This site posed a problem of charge and water. The target, a bifunctional (p)ppGpp synthetase/guanosine-3',5'-bis(diphosphate) 3'-pyrophosphohydrolase from Actinomycetes, presented basic and acidic side chains close together, interspersed with aliphatic and aromatic ones. Covering such a surface means displacing water from polar groups, a cost that new interactions must repay. All structures and binding outcomes here were computed, and experiments might tell a different story.

Target sequence: MISLAKRAEALARSAHADQVDKAGLPYVDHPARVAARVRISLPGDGPAEAVAWLHDVVEDTSVTLDDLADEFGSLVAAGVEAITRRPGEDQDRYYRRVTANRLASVVKAADLEDNTDPARLAKLDPSVRARLEAKYAHARNVLAGMAE

Starting design, a 93-residue minibinder: SEVLQKYLEQIFDITNYLEFVYGYNVGDDFDKKLLGGNVDLDDILEHLEKLKDAITKAAAKNPEDKELQEKAEKAKELYKEFKKYVAEEKAKQ

Predicted starting complex, target first:
Amino acid sequence: MISLAKRAEALARSAHADQVDKAGLPYVDHPARVAARVRISLPGDGPAEAVAWLHDVVEDTSVTLDDLADEFGSLVAAGVEAITRRPGEDQDRYYRRVTANRLASVVKAADLEDNTDPARLAKLDPSVRARLEAKYAHARNVLAGMAE
Amino acid sequence: SEVLQKYLEQIFDITNYLEFVYGYNVGDDFDKKLLGGNVDLDDILEHLEKLKDAITKAAAKNPEDKELQEKAEKAKELYKEFKKYVAEEKAKQ
């Protein structure tokens, strides 16, 4: 029997298969790193790891929330739904939805850690690095305030 | 380049204001490209156009916020200047 996380990995790799960044690197490396962070922080939590693999597939691909519910069940689908931004949604409403869902909260924290990896930021021009550092520091502060 | 860095600083000042003060989500798509290190002049121009449109609408809704009014006017000026800069850089190629 293939684990929930392994099935989620397979779908994410298939869904993102033609996505590359402008450097030609596979886009799927991002959800893979986020899933690895979740695996370390919550070992054995298959649903959380699955959401980490899948967290951009609805936003970035033709995969739908119904597809995810059919394959992975409602718990995983709800986690992905909660972490997926909606058109026109302000920051406060988005972060309240994320913090109200355990799986989305865990995955969002791992996502922010990946986005602020010092090795990745060190390669960027100073103004770009300053922008991203400010953005993600703000996001962490907002999320921390809502988790209280 | 130093010229491009000065444009980016101004663009980010405006982006940060809308996001941090008003909670708008104007930078997510652009920030993903920035983090990937694969941003070109057209990507920056596209972001600046969307930013200009968003802050102009925000300024119309908030006439009492003088800093927002100033940044909206700056965004319009910056868009015109940067569009010209992009055209000039492409002509060199």

Substitutions refer to the binder. Each mutant was built from, and compared with, the working design, meaning the best one so far.

## Loop position 40

With p.Asp40Tyr, the modelled interaction became weaker. The binder's Asp40 had formed a salt bridge with target Lys22, whereas tyrosine found no steady partner. Giving up a charge pair for nothing in return probably explained the loss, and Asp40 stayed.

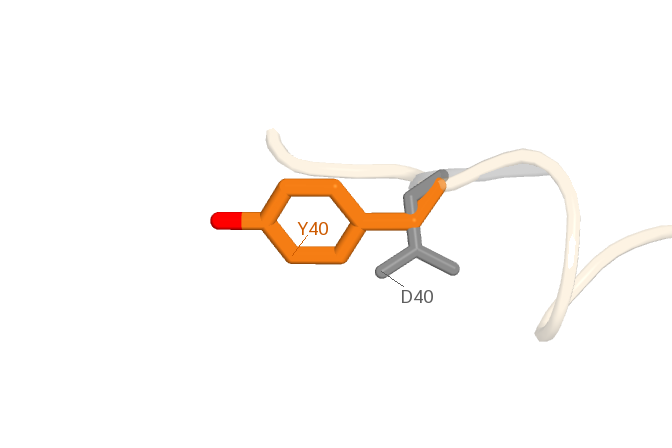
p.Asp40Tyr, with the old binder laid onto the new pose: the old side chain is gray and the new one orange, while target residues, blue in these close-ups, are too distant to be drawn here. Dashes in these pictures mark polar contacts in a single prediction; only those that persist from model to model count as bonds in the text.

## Position 5 in the first helix

The substitution p.Gln5Glu left the modelled interaction about the same. Binder Gln5 had hydrogen-bonded to target Asp125 and to the side chain and backbone of Ser127. Glutamate preserved the bonds to Ser127 but put a negative charge beside Asp125. That apparently cost little, though with no gain the mutant was set aside.

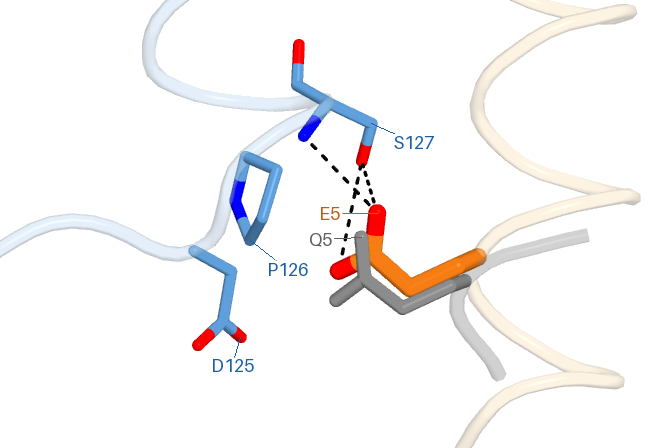
p.Gln5Glu beside target Asp125, Pro126 and Ser127.

## Positions 5, 25, 57 and 81

Combining p.Gln5Glu + p.Asn25Glu + p.Lys57Ala + p.Glu81Ala strengthened the modelled interaction. In the loop after the binder's first helix, Asn25 had simply rested against target Arg85. Glu25 kept that contact, formed salt bridges with target Arg85 and Lys135, and hydrogen-bonded to Gln91. Nearby, binder Asp28 lost its bridge to Lys135 and lay close to the like-charged target Glu59.

Glu5 behaved as it had alone, and positions 57 and 81, in the third and fourth helices, made no steady target contact before or after. An acid between basic residues made Glu25 the likeliest contributor, but no mutant isolated it. All four substitutions entered the working design.

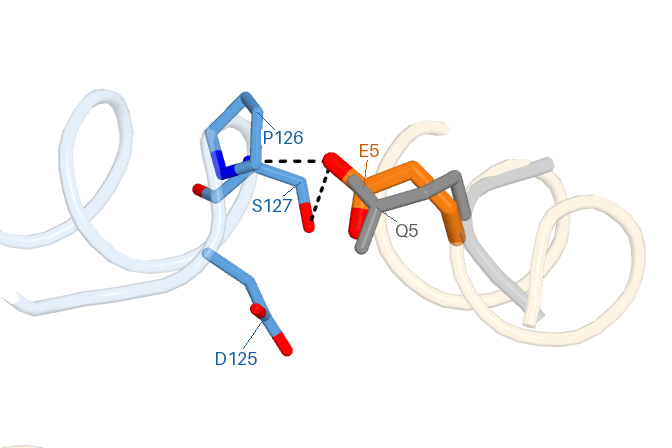
p.Gln5Glu, one substitution in this mutant, with target Asp125, Pro126 and Ser127.

## Position 12 in the first helix

The modelled interaction weakened with p.Phe12Ile. Both side chains lay against target Ser127, Val128 and Arg131, so the partners alone did not explain the result. A broad aromatic ring may have covered them better than the smaller, branched isoleucine. Elsewhere, binder Glu19 gained a bridge to target Lys135, but hydrogen bonds from binder Glu5 to the target's Ser127 backbone and from binder Tyr24 to target Gln91 disappeared. Phe12 was retained.

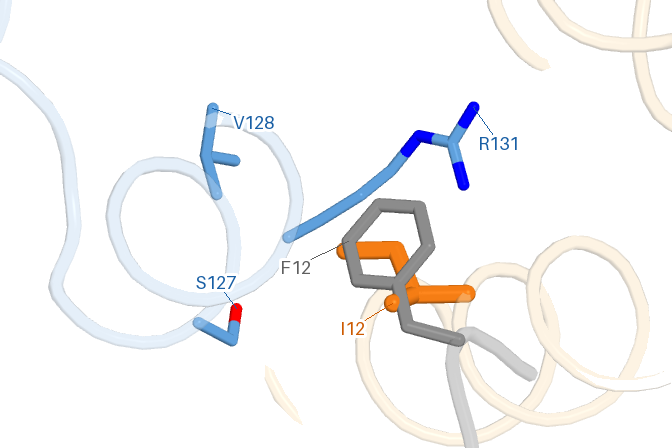
p.Phe12Ile against target Ser127, Val128 and Arg131.

## Loop position 23

Introducing p.Gly23Asn made no appreciable difference to the modelled interaction. The backbone hydrogen bond to target Gln91 survived, while the new side chain touched target Gln91 and Asp92 and hydrogen-bonded to the latter. Binder Asp28 also regained its bridge to target Lys135. The added contacts may only have repaid the cost of shedding water, and glycine remained.

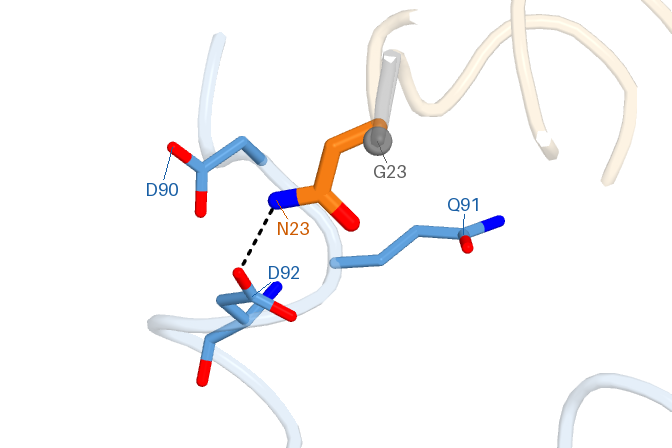
p.Gly23Asn near target Asp90, Gln91 and Asp92.

## Positions 24, 34, 36 and 37

For p.Tyr24His + p.Leu34Glu + p.Gly36Ser + p.Gly37Gln, the modelled interaction was far weaker. In the binder's loop, His24 lacked the backbone hydrogen bond that Tyr24 had made to target Gln91. In the second helix, Glu34 still lay against target Val128, as leucine had, and added a salt bridge to Arg131. Ser36, like glycine, only grazed the target, while Gln37 reached target Lys123 and Leu124.

Meanwhile, binder Asn16 and Glu19 lost their bonds to Arg131, suggesting that the new bridge displaced existing ones. No single substitution could be blamed, and none was kept.

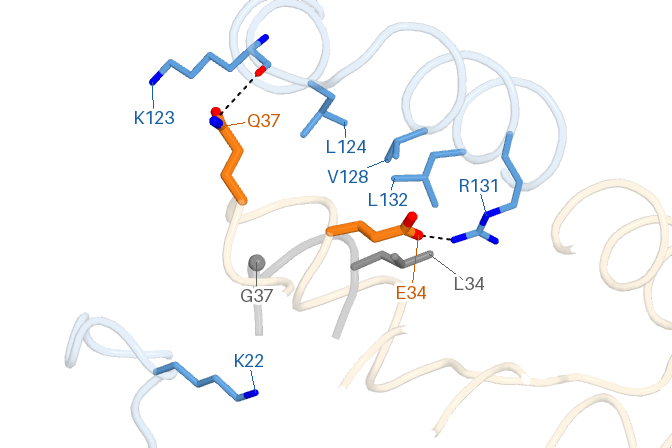
p.Leu34Glu + p.Gly37Gln with target Lys22, Lys123, Leu124, Val128, Arg131 and Leu132.

## Positions 15, 25, 31 and 39

The mutant p.Thr15Asp + p.Glu25Tyr + p.Asp31Phe + p.Val39Pro greatly weakened the modelled interaction. No reliable binding arrangement emerged, so new contacts could not be assigned. Binder Thr15 and Val39 had only brushed the target, but Glu25 had bridged to target Arg85 and Lys135, and Asp31 to Arg131 and Lys135. Replacing both acids with aromatic rings plausibly left this basic patch uncompensated, although the other changes could have contributed. The mutant was discarded.

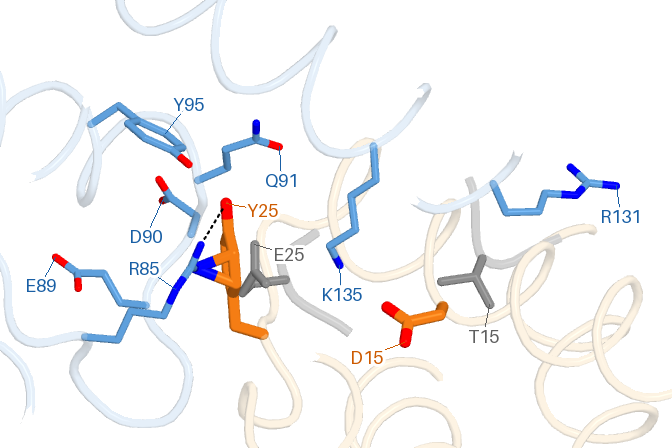
p.Glu25Tyr + p.Thr15Asp with target Arg85, Glu89, Asp90, Gln91, Tyr95, Arg131 and Lys135.

## Position 16 in the first helix

A weaker modelled interaction followed p.Asn16Gln. Binder Asn16 had hydrogen-bonded to target Arg131, whereas glutamine merely leaned against it, and the return of binder Asp28's bridge to target Lys135 did not compensate. The extra methylene may have made the amide harder to position, so asparagine stayed.

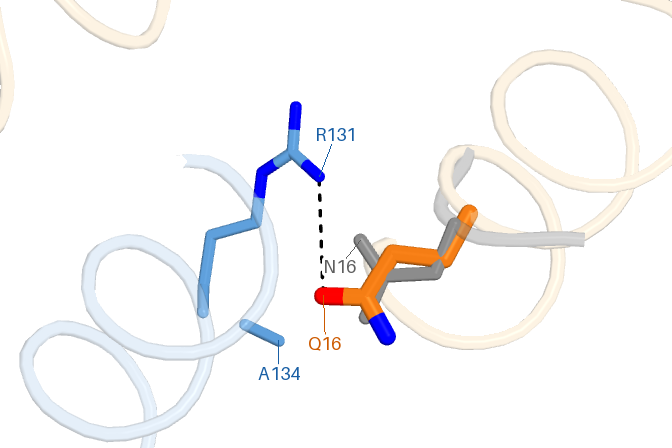
p.Asn16Gln beside target Arg131 and Ala134.

## Position 36 in the second helix

With p.Gly36Phe, the modelled interaction grew stronger. Glycine had scarcely reached target Asp21 and Lys22. Phenylalanine settled against target Tyr27 and His30, and its backbone hydrogen-bonded to that of Lys22. Binder Lys32 also gained a salt bridge to target Asp56, and binder Asp28 recovered its bridge to target Lys135. The ring probably filled unused space beside the target's own rings. Phe36 joined the working design.

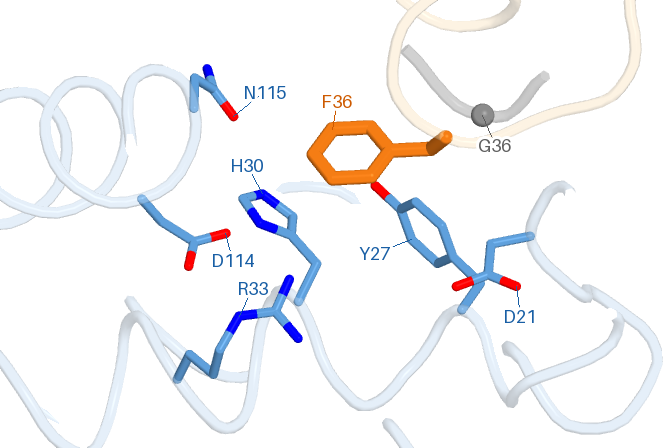
p.Gly36Phe among target Asp21, Tyr27, His30, Arg33, Asp114 and Asn115.

## Position 9 in the first helix

The modelled interaction was essentially unchanged by p.Glu9Gln. Both side chains only skimmed target Ser127, so charge at this peripheral position seemed to matter little. Glu9 was left in place.

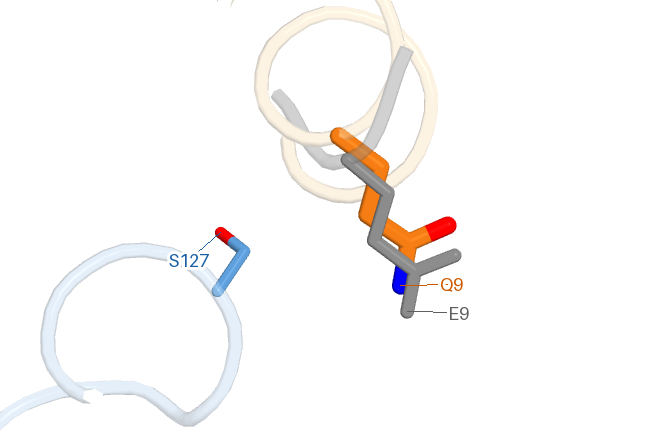
p.Glu9Gln near target Ser127.

## Positions 9, 16, 28 and 36

Together, p.Glu9Asp + p.Asn16Gln + p.Asp28Pro + p.Phe36Tyr made the modelled interaction weaker. Binder Asp9 gained a hydrogen bond to target Ser127, and Gln16 this time kept the bond to target Arg131. Tyr36 preserved the ring contacts, touched target Asp21 and hydrogen-bonded to His30. Pro28, however, gave up aspartate's salt bridges to target Arg85 and Lys135, and binder Tyr24 lost its bond to target Gln91.

The missing charge, or proline's constraint on the second helix, may have outweighed the gains, and Gln16 had already been unfavorable alone. The causes could not be separated, and the set was dropped.

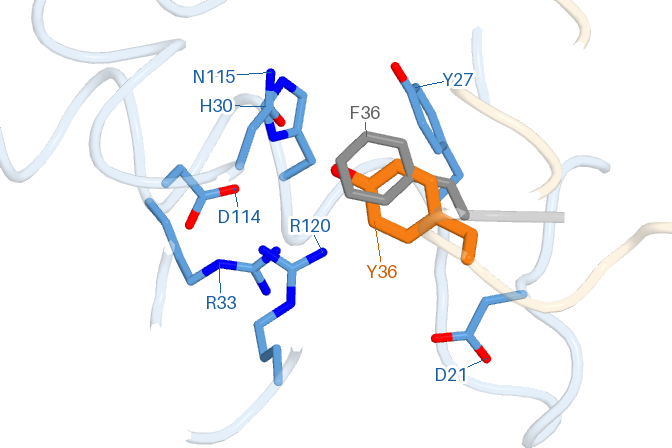
p.Phe36Tyr, from the combined mutant, with target Asp21, Tyr27, His30, Arg33, Asp114, Asn115 and Arg120.

## Position 35 in the second helix

The substitution p.Leu35Gln produced a stronger modelled interaction. Leucine had nestled against target Asn115, Leu132 and Tyr136. Glutamine kept these neighbors and added hydrogen bonds to the Asn115 backbone and to Tyr136. Its amide apparently satisfied polar groups that leucine could only cover. The gain came despite lost bonds from binder Glu25 to target Lys135 and from binder Phe36 to target Lys22. Gln35 was carried forward.

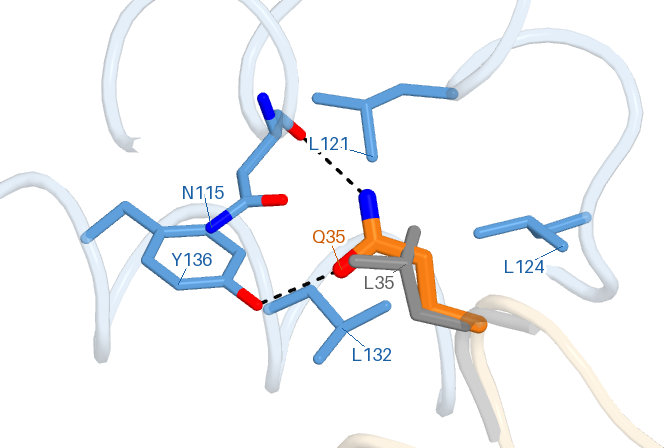
p.Leu35Gln with target Asn115, Leu121, Leu124, Leu132 and Tyr136.

## Position 31 in the second helix

After p.Asp31Asn, the modelled interaction was much weaker. The mutant could not be placed on the target with confidence. Binder Asp31 had bridged target Arg131 and Lys135 while lying against Leu132. Because asparagine is nearly the same shape but neutral, the result pointed to the charge as essential, consistent with the earlier mutant containing Phe31. Asp31 was kept.

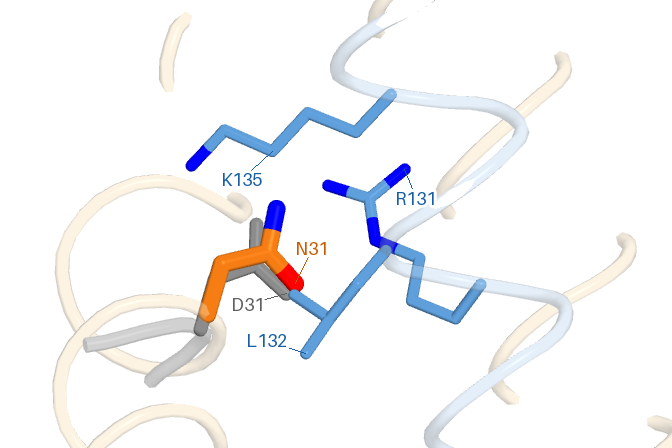
p.Asp31Asn, laid onto the earlier design's pose, with target Arg131, Leu132 and Lys135.

## Position 36 revisited

On its own, p.Phe36Tyr strengthened the modelled interaction. The ring stayed against target Tyr27 and His30, and a hydrogen bond to target Asn115 appeared, presumably through the new hydroxyl, while binder Gln35 packed less against Asn115. This substitution had earlier been part of a weaker mutant, with different companions and leucine at 35, showing that a group's outcome need not apply to each member. Tyr36 entered the working design.

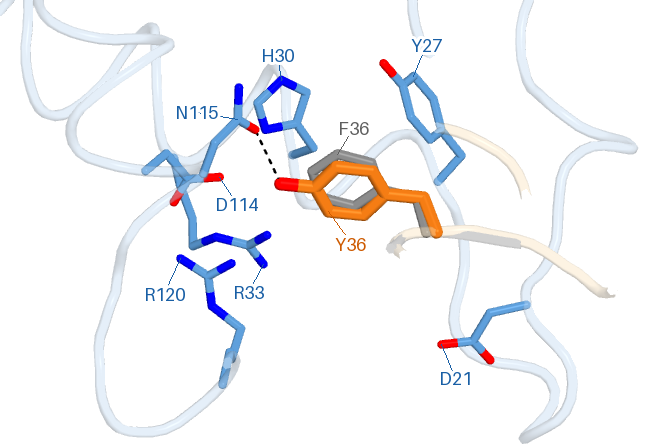
p.Phe36Tyr with target Asp21, Tyr27, His30, Arg33, Asp114, Asn115 and Arg120.

## Position 5 revisited

Reverting with p.Glu5Gln left the modelled interaction much as it was. Glutamine removed the like-charge pairing with target Asp125 and still hydrogen-bonded to target Ser127, but lost the bond to its backbone. These effects may have cancelled, and Glu5 remained.

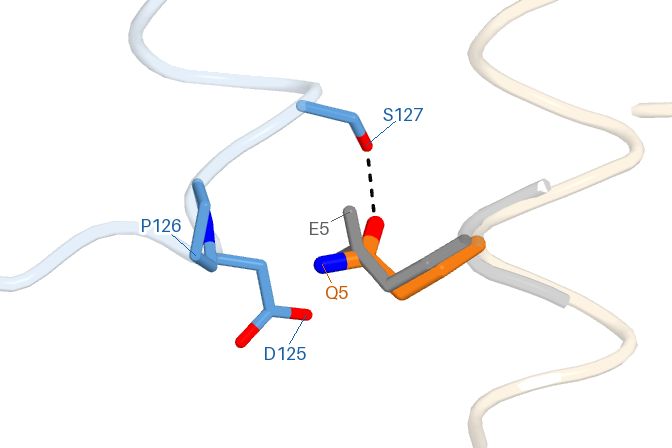
p.Glu5Gln beside target Asp125, Pro126 and Ser127.

## What the predictions favored

The best design carried p.Gln5Glu + p.Asn25Glu + p.Leu35Gln + p.Phe36Tyr + p.Lys57Ala + p.Glu81Ala, the tyrosine having replaced the original Gly36 by way of phenylalanine. Its modelled interaction was far stronger than the starting design's, with a confidently predicted interface.

Final sequence: SEVLEKYLEQIFDITNYLEFVYGYEVGDDFDKKLQYGNVDLDDILEHLEKLKDAITAAAAKNPEDKELQEKAEKAKELYKAFKKYVAEEKAKQ

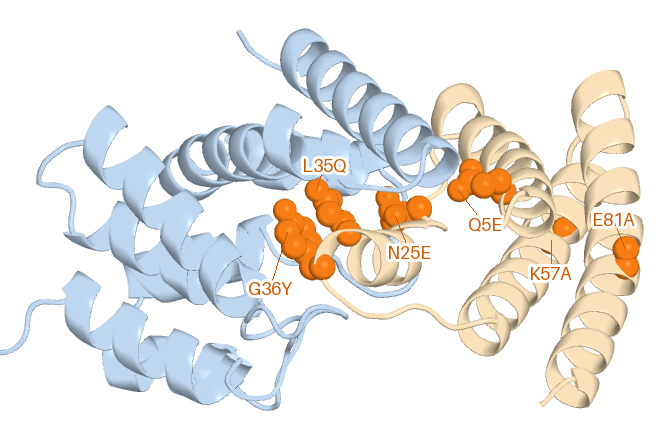
The final complex, with the target pale blue, the binder pale orange and side chains that differ from the start shown as orange spheres.

The predictions favored acids facing the target's Arg85, Arg131 and Lys135: most clearly binder Asp31, accompanied by Glu19, Glu25 and Asp28, whose individual contributions were not isolated. Binder Lys32 complemented the target's acidic Asp56, Glu59 and Asp60. Position 12 preferred phenylalanine to isoleucine, and position 16 the shorter amide. Near target Asn115, the favored side chains combined packing with hydrogen bonding: glutamine at 35 and tyrosine at 36, its ring against target Tyr27 and His30.

Binder positions 5, 9 and 23 tolerated the alternatives tried. The predictions argued against neutralizing Asp31, against swapping Asp40 for tyrosine (although its salt bridge was absent from the final model), and against adding contacts at the expense of the existing network around target Arg131.